The target is TsaE, a tRNA threonylcarbamoyladenosine biosynthesis protein from Bacteroidota: MEITIKSLDTIHEAAKEFIKGMGKGKVFAFYGKMGAGKTTFIKALCEVLGVEDVITSPTFSLINEYTDGQGNPIYHFDFYRIKKLEEVYDMGYEDYFYSGCLCLLEWPELIEGILPEDVVKITIEEQADGTRKLVCS

The starting binder is an antibody Fv: VH: EVQLVESGGGLVQPGGSLRLSCAASGFNFSNYAMNWVRQAPGKGLEWVANITWNGSATYYVDSVRGRFTISRDNAKNSLYLQMNSLRAEDTAVYYCARFHYGYSGGGPVVSFYWGQGTLVTVSS VL: DIQMTQSPSTLSASVGDRVTITCRASQSVVNFLAWYQQKPRKAPKLLIYKASSLQSGVPSRFSGSGSGTEFTLTISSLQPDDFATYYCQQFGLPPYTFGGGTKVEIK

Backbone model:
């Protein structure tokens, strides 16, 4: 699946297209350089799903929990600052990844060896013309 | 069945270069991080390098950093190790490996796979 | 980097003996520890994952225990097929470092 994000004006339409393509996937791992638009897209995705909470990257807290428009949890992770395996274990990562709830992961590179077998891996890359290309694995 | 087949080993002089390849089959190669592990003759296992599924991040043991480059070509189901400025202590059997512990709707899944290795000898 | 220290480096034993091998990590790896068996000129074979979980197809005489920084592999009754070298590995975060190995030899 390939989605082009032409601008911030079209990001919610890109998020709707992503939702149509999600299938049965629950855990989504987002790869891309800093500033590629991962958090911005996750914010748009959560807004389309009916989240009214403030959506920010949980870089220091490791995890934020949101509630979608139907009352279901959405878990938003950021592994950028992890230094010890205990941080990931102590948060109870298996309970979230195995919950059946939507999990949106930023900076999953360090924990790639322990991601769910059915994880959907997503790259976001800035193109030469300033648009973003989102590709699912 | 999962198969990892290394190639490109051989005899090379100190300071030389060599490129190892690993051909993967029996699984969706582009879904997994991949590793190189080496074993010097009569010695233990040493992890060498890791690359994420799409190549976005690479990690190296300190002794090879700046000299070795791990890369992948997902269209060819292939993993590579470019070895430059080779030293006698780089003499080893080099293994291609997948180390993945994850889970699905049915619970934890463990998939640790190794190739059979390719010998690199660095000698005058 | 997490250093993995394995002991003993060599162990002599007879068929039927109980064999214990230890692995110590320089910092906690929680339970993200694997045990391997390796025979000459062969790739390592996974025995135990997550410190204590037995890999499919591995005989029940093999068991693992420990968490944090101290881990043990036990063979309850050594068989002829078990004379090999054994390695521990942490697999939580890269670098995925290995212990130095324990060679189990016939007495």
């Amino acid at each position: 699946m390939e989605i082009t994000i032409k601008s911030l004006d079209t990001i919610h339409e890109a998020a709707k297209e992503f939702i149509k393509g999600m299938g049965k996937g629950k855990v989504f791992a987002f790869y891309g350089k800093m500033g590629a638009g991962k958090t911005t897209f996750i914010k748009a995705l959560c807004e389309v799903l009916g989240v009214e909470d403030v959506i920010t990257s949980p870089t220091f807290s490791l995890i934020n929990e949101y509630t979608d428009g139907q009352g279901n949890p959405i878990y938003h992770f950021d592994f950028y600052r992890i230094k010890k395996l205990e941080e990931v274990y102590d948060m109870g990562y298996e309970d979230y990844f195995y919950s059946g709830c939507l999990c949106l992961l930023e900076w999953p590179e360090l924990i790639e060896g322990i991601l769910p077998e059915d994880v959907v891996k997503i790259t976001i890359e800035e193109q030469a013309d300033g648009t973003r290309k989102l590709v699912c694995s | 069945e999962v198969q990892l087949v290394e190639s490109g080993g051989g005899l090379v002089q100190p300071g030389g270069s060599l490129r190892l390849s690993c051909a993967a089959s029996g699984f969706n190669f582009s879904n997994y991080a991949m590793n190189w592990v080496r074993q010097a003759p009569g010695k233990g296992l040493e992890w060498v390098a890791n690359i994420t599924w799409n190549g976005s991040a690479t990690y190296y043991v300190d002794s090879v950093r700046g000299r070795f480059t791990i890369s992948r070509d997902n269209a060819k189901n292939s993993l590579y190790l470019q070895m430059n400025s080779l030293r006698a202590e780089d003499t080893a059997v080099y293994y291609c490996a997948r180390f993945h512990y994850g889970y699905s709707g049915g619970g934890p899944v463990v998939s640790f796979y190794w190739g059979q290795g390719t010998l690199v000898t660095v000698s005058s | 980097d997490i250093q993995m220290t394995q002991s003993p480096s060599t162990l002599s034993a007879s068929v039927g003996d109980r064999v214990t091998i230890t692995c110590r990590a320089s910092q906690s790896v929680v339970n993200f520890l694997a045990w391997y068996q390796q025979k000459p000129r062969k790739a390592p074979k996974l025995l135990i994952y997550k410190a204590s979980s037995l890999q499919s197809g591995v005989p029940s005489r093999f068991s693992g225990s420990g968490s944090g920084t101290e881990f043990t592999l036990t063979i309850s009754s050594l068989q002829p097929d078990d004379f090999a070298t054994y390695y521990c590995q942490q697999f939580g975060l890269p670098p995925y470092t290995f212990g130095g190995g324990t060679k189990v030899e016939i007495k």

Binder residues carry the prefix H: for the heavy chain or L: for the light, and target residues have none. Numbering runs sequentially along each chain.

The site is rich in glutamate. The heavy chain covers a loop running from Glu109 to Glu117, along with the strand residues Tyr31, Lys121 and Thr123. The light chain lies mainly against a helical region containing Leu85, Glu86, Tyr89, Tyr93 and Glu94.

All structures here are computer models, and every outcome is a prediction from assessing those models, not a measurement. Each design makes one swap in the reference, meaning the best design so far, which is initially the starting Fv.

## Proline in CDR-L1

L:Val29 only grazes Leu85. What happens if we swap L:Val29 to Pro?

Computed binding goes down, and the reference stands. The model cannot place this design on the target with confidence. Proline restricts the backbone and lacks an amide hydrogen, so it may distort a loop whose neighbouring residues touch the helical region.

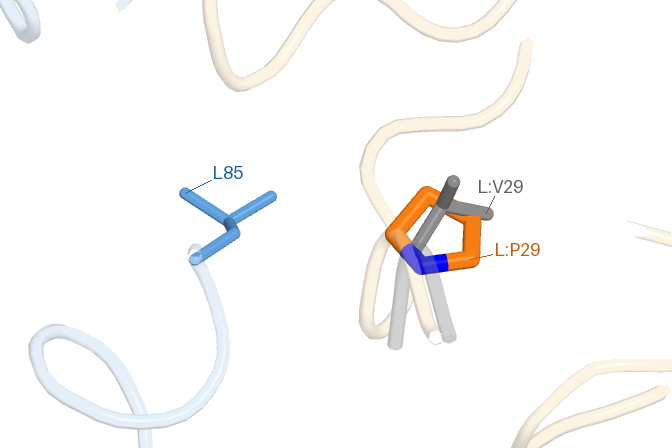
L:Val29 to Pro beside Leu85, with the old side chain gray, the new one orange and the target blue, as in all the close-ups. These views use one predicted model apiece and draw its polar contacts as dashes; the discussion ignores those that don't recur across predictions.

## Phenylalanine in CDR-H1

H:Asn31 hydrogen-bonds to Lys121 through its backbone. How does H:Asn31 to Phe fare?

Predicted binding is stronger, and this becomes the reference. The backbone bond survives, and the ring packs against Val119 and Lys121. Elsewhere, L:Phe32 gains packing on Tyr89, while H:Tyr32 loses its packing on Glu117. The ring probably helps by covering the valine and the nonpolar stem of the lysine.

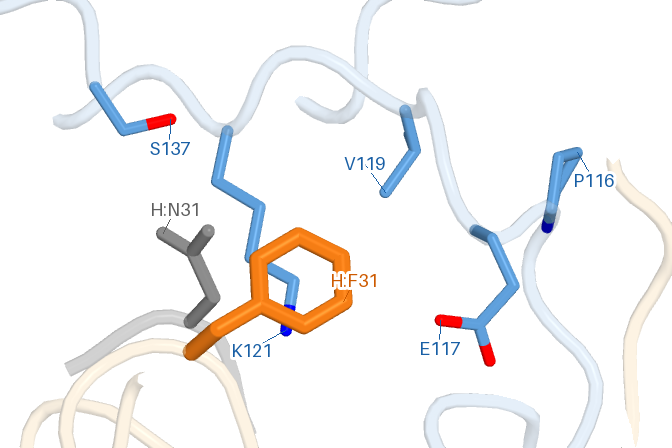
H:Asn31 to Phe, with Pro116, Glu117, Val119, Lys121 and Ser137.

## Methionine in CDR-H2

H:Asn54 makes only glancing contact with Tyr31 and Thr123. What should we expect from H:Asn54 to Met?

The swap is predicted to be severely damaging, and no reliable binding arrangement emerges. Such light contacts do not explain the loss. Asparagine often stabilizes tight turns, so it may be positioning its neighbour H:Trp53, which touches the target extensively.

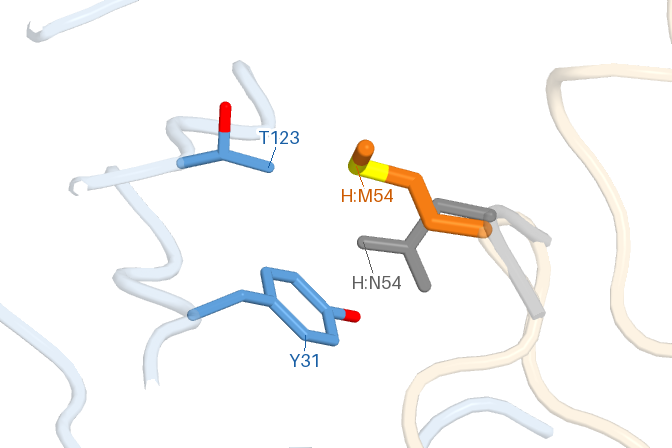
H:Asn54 to Met near Tyr31 and Thr123.

## Serine in CDR-H3

H:Tyr101 makes a backbone-to-backbone hydrogen bond with Gly113. What does H:Tyr101 to Ser do?

Computed binding goes down sharply, and the placement of the Fv becomes uncertain. Serine could in principle make the same backbone bond, so the tyrosine side chain seems to contribute something more, perhaps filling space that holds the loop in shape.

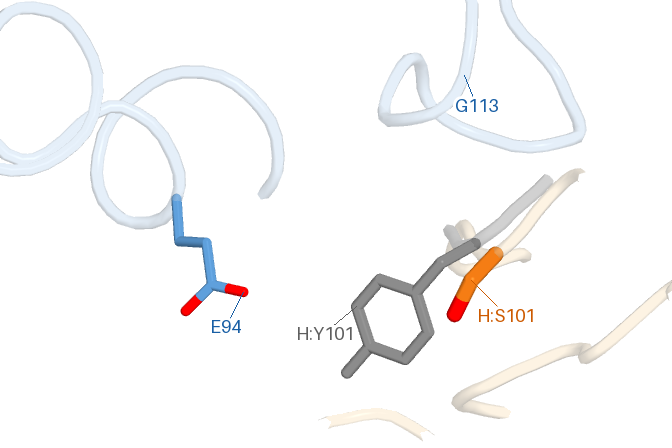
H:Tyr101 to Ser, with Glu94 and Gly113.

## Lysine in CDR-H1

H:Tyr32 hydrogen-bonds to Glu117. How does H:Tyr32 to Lys compare, with its positive charge?

Predicted binding is much weaker, and the model settles on no convincing complex. Lysine could pair with glutamate, but the rigid ring probably both positions the hydrogen bond and supports the surrounding loops, which a flexible chain would do poorly.

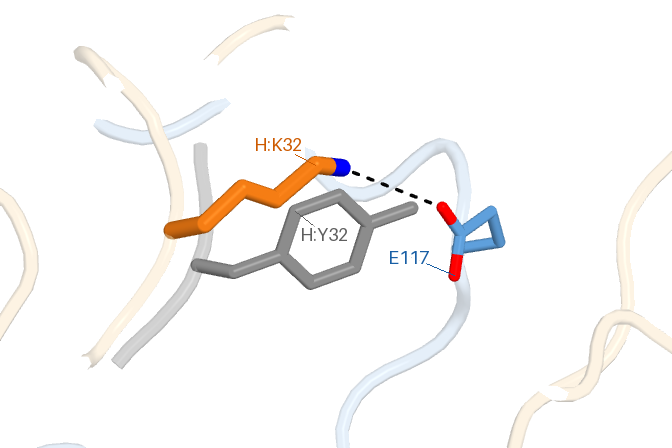
H:Tyr32 to Lys beside Glu117.

## Leucine in CDR-H3

Return to H:Tyr101 and its backbone bond with Gly113. What about H:Tyr101 to Leu?

This is predicted to be damaging, though less so than serine. The Gly113 bond remains, and H:Trp53 gains a hydrogen bond to Tyr31, so the contacts do not account for the decline. Leucine may replace some of tyrosine's bulk without matching its shape or hydroxyl.

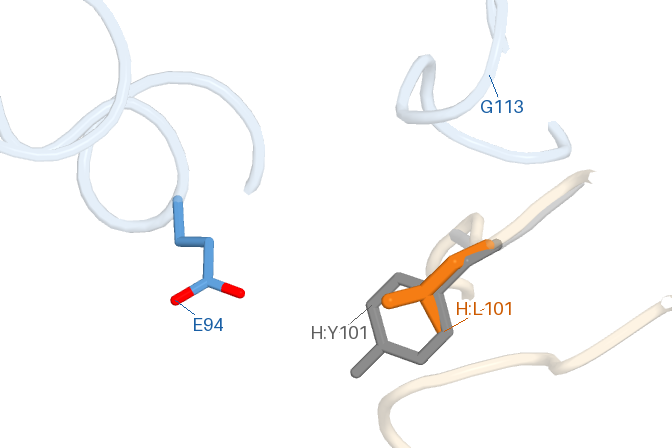
H:Tyr101 to Leu, with Glu94 and Gly113.

## Glutamate in CDR-H2

H:Thr52 packs against Glu109 and Glu112. Where does H:Thr52 to Glu take us?

Computed binding goes down steeply, with no dependable fit to the target. The likely cause is a negative charge pressed between two others, in a place where it would also have to shed water.

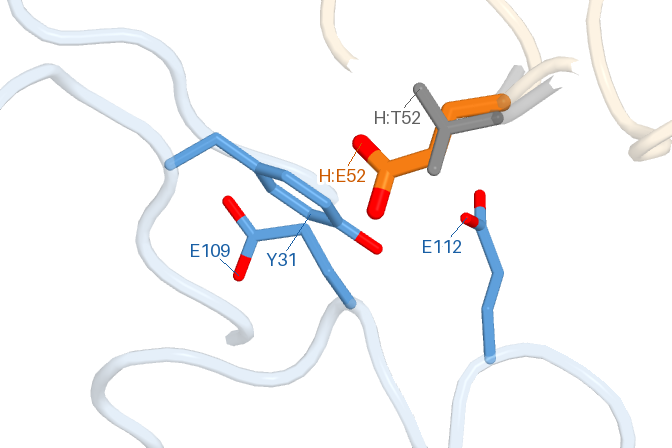
H:Thr52 to Glu, laid onto the earlier design's pose, with Tyr31, Glu109 and Glu112.

## Glutamate in CDR-L1

In the reference, L:Val30 rests on Tyr89. What follows from L:Val30 to Glu?

Predicted binding is weaker. The glutamate still packs on Tyr89, but its charge sits close to Glu86 and Asp90. Repulsion from these acidic residues is the probable cost.

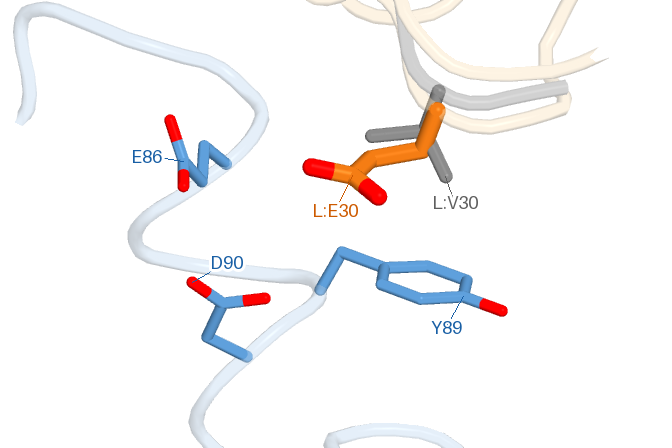
L:Val30 to Glu among Glu86, Tyr89 and Asp90.

## Serine in CDR-H2

H:Tyr59 packs on Leu110. How much difference does H:Tyr59 to Ser make?

The swap is predicted to be tolerated, with essentially no change, so it is not carried forward. Serine makes no lasting contact, while hydrogen bonds appear between the H:Ala33 backbone and Glu112 and between L:Ser28 and Glu86. Either the Leu110 contact is worth little or these bonds offset its loss.

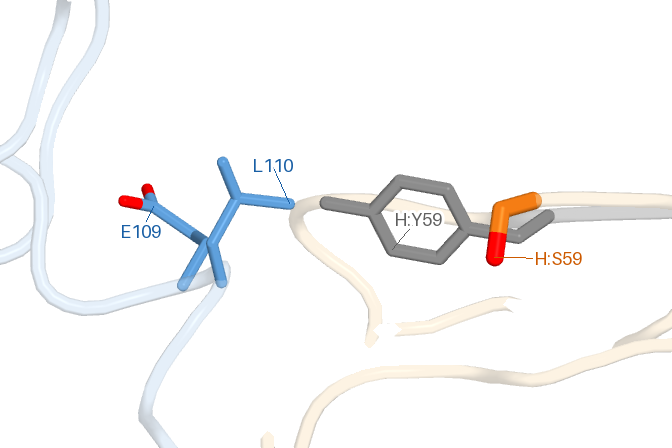
H:Tyr59 to Ser, with Glu109 and Leu110.

## Isoleucine in CDR-H2

Consider H:Thr52 again, lying against Glu109 and Glu112. What would H:Thr52 to Ile bring?

It is predicted to be advantageous and joins H:Phe31 in the reference. Isoleucine keeps the packing on both glutamates and also reaches Tyr31. Branched like threonine but larger and nonpolar, it probably covers the ring and the glutamates' carbon stems without the repulsion an acid would bring.

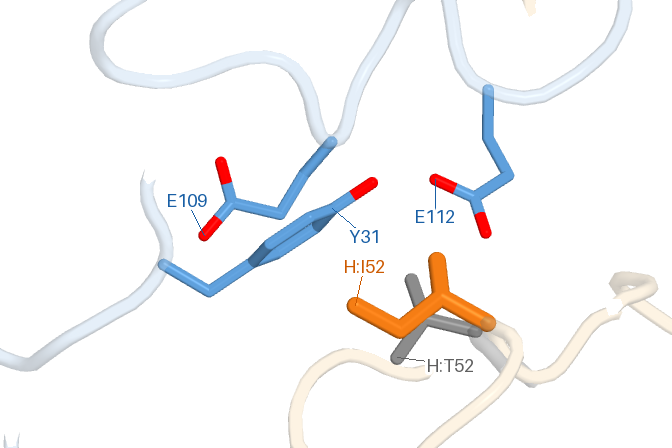
H:Thr52 to Ile, with Tyr31, Glu109 and Glu112.

## Threonine in CDR-L1

L:Val29 still just brushes Leu85. How does L:Val29 to Thr turn out?

Computed binding is about level, and the reference keeps valine. Threonine touches Leu85 just as lightly. It closely resembles valine in shape, so, taken with proline, the result suggests that this position mainly maintains the loop's conformation.

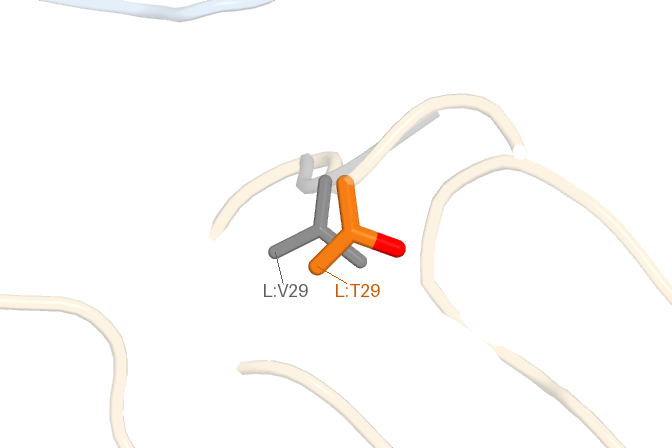
L:Val29 to Thr, with no target residue close enough to be drawn.

## Tyrosine in CDR-H3

H:Phe112 has no consistent contact with the target. What comes of adding a hydroxyl, H:Phe112 to Tyr?

Computed binding goes up, and the reference takes on the swap. The tyrosine makes no steady contact either, but the interface shifts. H:Tyr101 now hydrogen-bonds to Glu94, and both L:Gln90 and the L:Phe91 backbone bond to Tyr89. Meanwhile H:Tyr59 leaves Leu110, L:Phe32 leaves Leu85, and H:Tyr103 loses its backbone bond with Glu117. The benefit appears indirect, perhaps through how the loops of the two chains sit together.

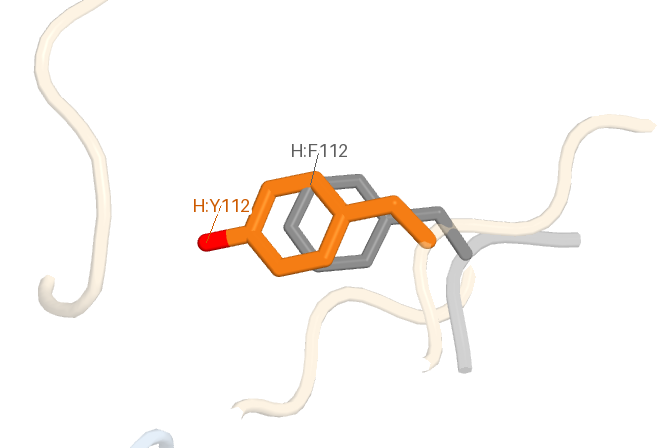
H:Phe112 to Tyr, with no target residue near enough to show.

## Glycine in CDR-H3

H:Tyr101 now bonds to Glu94 as well as Gly113. What if we remove its side chain, H:Tyr101 to Gly?

Predicted binding is far weaker. The Gly113 bond persists, but the Glu94 bond goes. H:Ala33 and H:His100 lose packing on the target loop and L:Gln90 releases Tyr89, although H:Tyr59 and L:Phe32 pick up packing. Glycine probably leaves a gap and a looser loop.

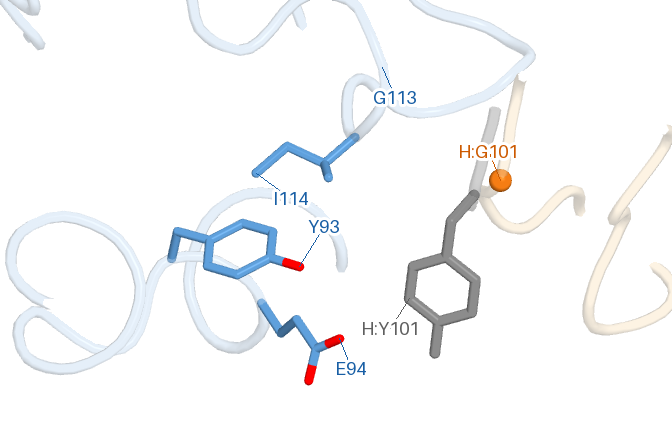
H:Tyr101 to Gly, with Tyr93, Glu94, Gly113 and Ile114.

## Lysine in CDR-H3

H:Ser111 lies at the edge of contact with Glu117. What is the effect of H:Ser111 to Lys?

The swap is predicted to be damaging. Lysine does pack on Glu117 and form a salt bridge, and new hydrogen bonds appear elsewhere. However, H:Tyr101 loses Glu94, L:Phe32 loses Tyr93, and L:Ser28 trades packing on Glu86 for a hydrogen bond. The salt bridge apparently cannot pay for the rearrangement that accompanies it.

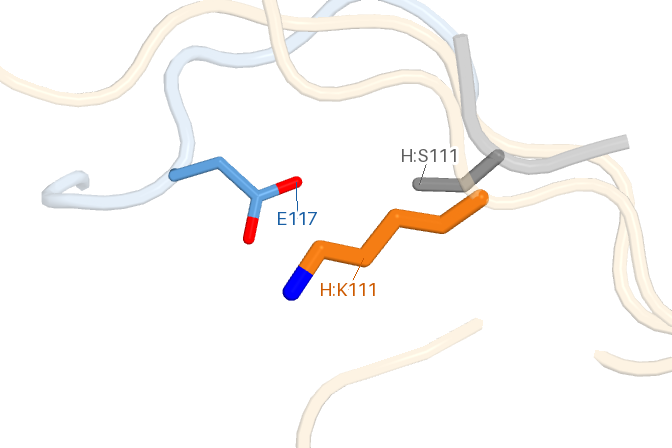
H:Ser111 to Lys beside Glu117.

## Methionine in CDR-L3

L:Tyr96 makes only slight contact with Gly113. How does the interface respond to L:Tyr96 to Met?

Computed binding goes down a long way. Methionine has no stable target contact. The bonds from H:Tyr101 to Glu94 and L:Gln90 to Tyr89 disappear, as does L:Leu93's packing on Val88, while H:Tyr59 and H:Tyr103 regain earlier contacts. This tyrosine probably braces the loops where the two chains meet.

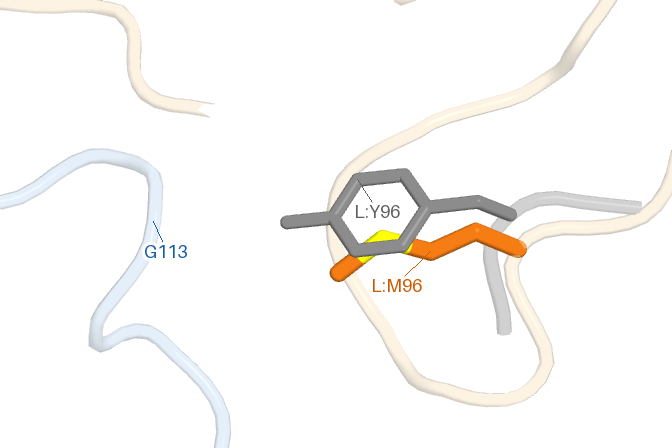
L:Tyr96 to Met near Gly113.

## Tryptophan in CDR-H3

Take H:Tyr101, with its bonds to Glu94 and Gly113. What happens with a larger ring, H:Tyr101 to Trp?

Predicted binding is much weaker. Tryptophan keeps the Gly113 bond and packs on Ile114, but it loses Glu94. Despite some gains elsewhere, both CDR-L3 bonds to Tyr89 also go. Since Ser, Leu and Gly fall short too, the position seems to need tyrosine's particular size and shape, and perhaps its hydroxyl.

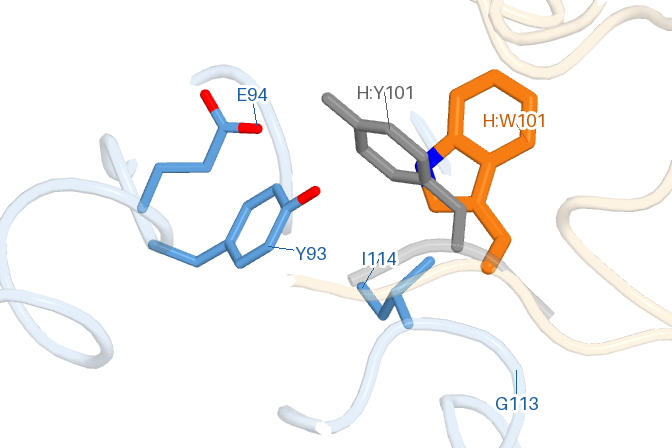
H:Tyr101 to Trp, with Tyr93, Glu94, Gly113 and Ile114.

## Leucine in CDR-L3

L:Phe91 hydrogen-bonds to Tyr89 through its backbone. What do we get from L:Phe91 to Leu?

The swap is predicted to be heavily damaging. Leucine holds no steady contact, and L:Phe32 also loses Tyr89, H:Tyr101 loses Glu94, and H:Ala33 loses Glu112. A few earlier contacts return. The phenyl ring likely works within the antibody, holding its own backbone and nearby residues in position.

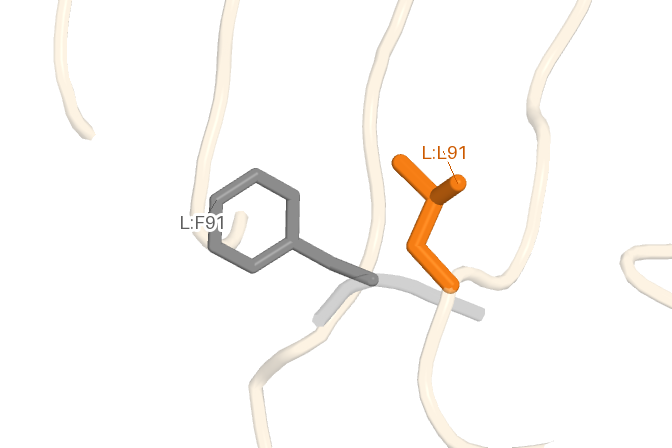
L:Phe91 to Leu, with no target residue close enough to appear.

## What the target wants

The best design combines H:Asn31 to Phe, H:Thr52 to Ile and H:Phe112 to Tyr. Its modelled interface is confident, and its predicted binding is far stronger than that of the starting Fv.

Its sequence is: VH: EVQLVESGGGLVQPGGSLRLSCAASGFNFSFYAMNWVRQAPGKGLEWVANIIWNGSATYYVDSVRGRFTISRDNAKNSLYLQMNSLRAEDTAVYYCARFHYGYSGGGPVVSYYWGQGTLVTVSS VL: DIQMTQSPSTLSASVGDRVTITCRASQSVVNFLAWYQQKPRKAPKLLIYKASSLQSGVPSRFSGSGSGTEFTLTISSLQPDDFATYYCQQFGLPPYTFGGGTKVEIK

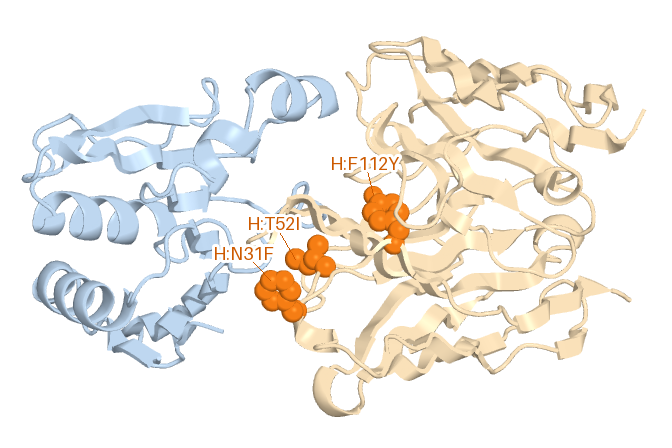
The whole final complex, with the target pale blue, the binder pale orange and the side chains that differ from the start as orange spheres.

Although the site is acidic, the predictions favor nonpolar packing and well-placed hydrogen bonds over added charge. They favor an aromatic ring at H:31 over Val119 and Lys121, and a branched hydrophobic side chain at H:52 against Tyr31, Glu109 and Glu112. Tyrosine is preferred at H:32 for Glu117, and at H:101 for Glu94 and Gly113. H:Trp53 across the strands, H:His100 on the target loop, L:Leu93 between loop and helix, and L:Lys50 paired with Glu94 also carry the modelled interface, though none is varied here.

The predictions also favor residues that appear to support the loops: H:Asn54, H:Tyr112, L:Phe91, L:Tyr96 and a small branched side chain at L:29. H:59 is more forgiving. They weigh against acids at H:52 and L:30, proline at L:29, and lysine at H:32 or H:111, even with a target glutamate close by.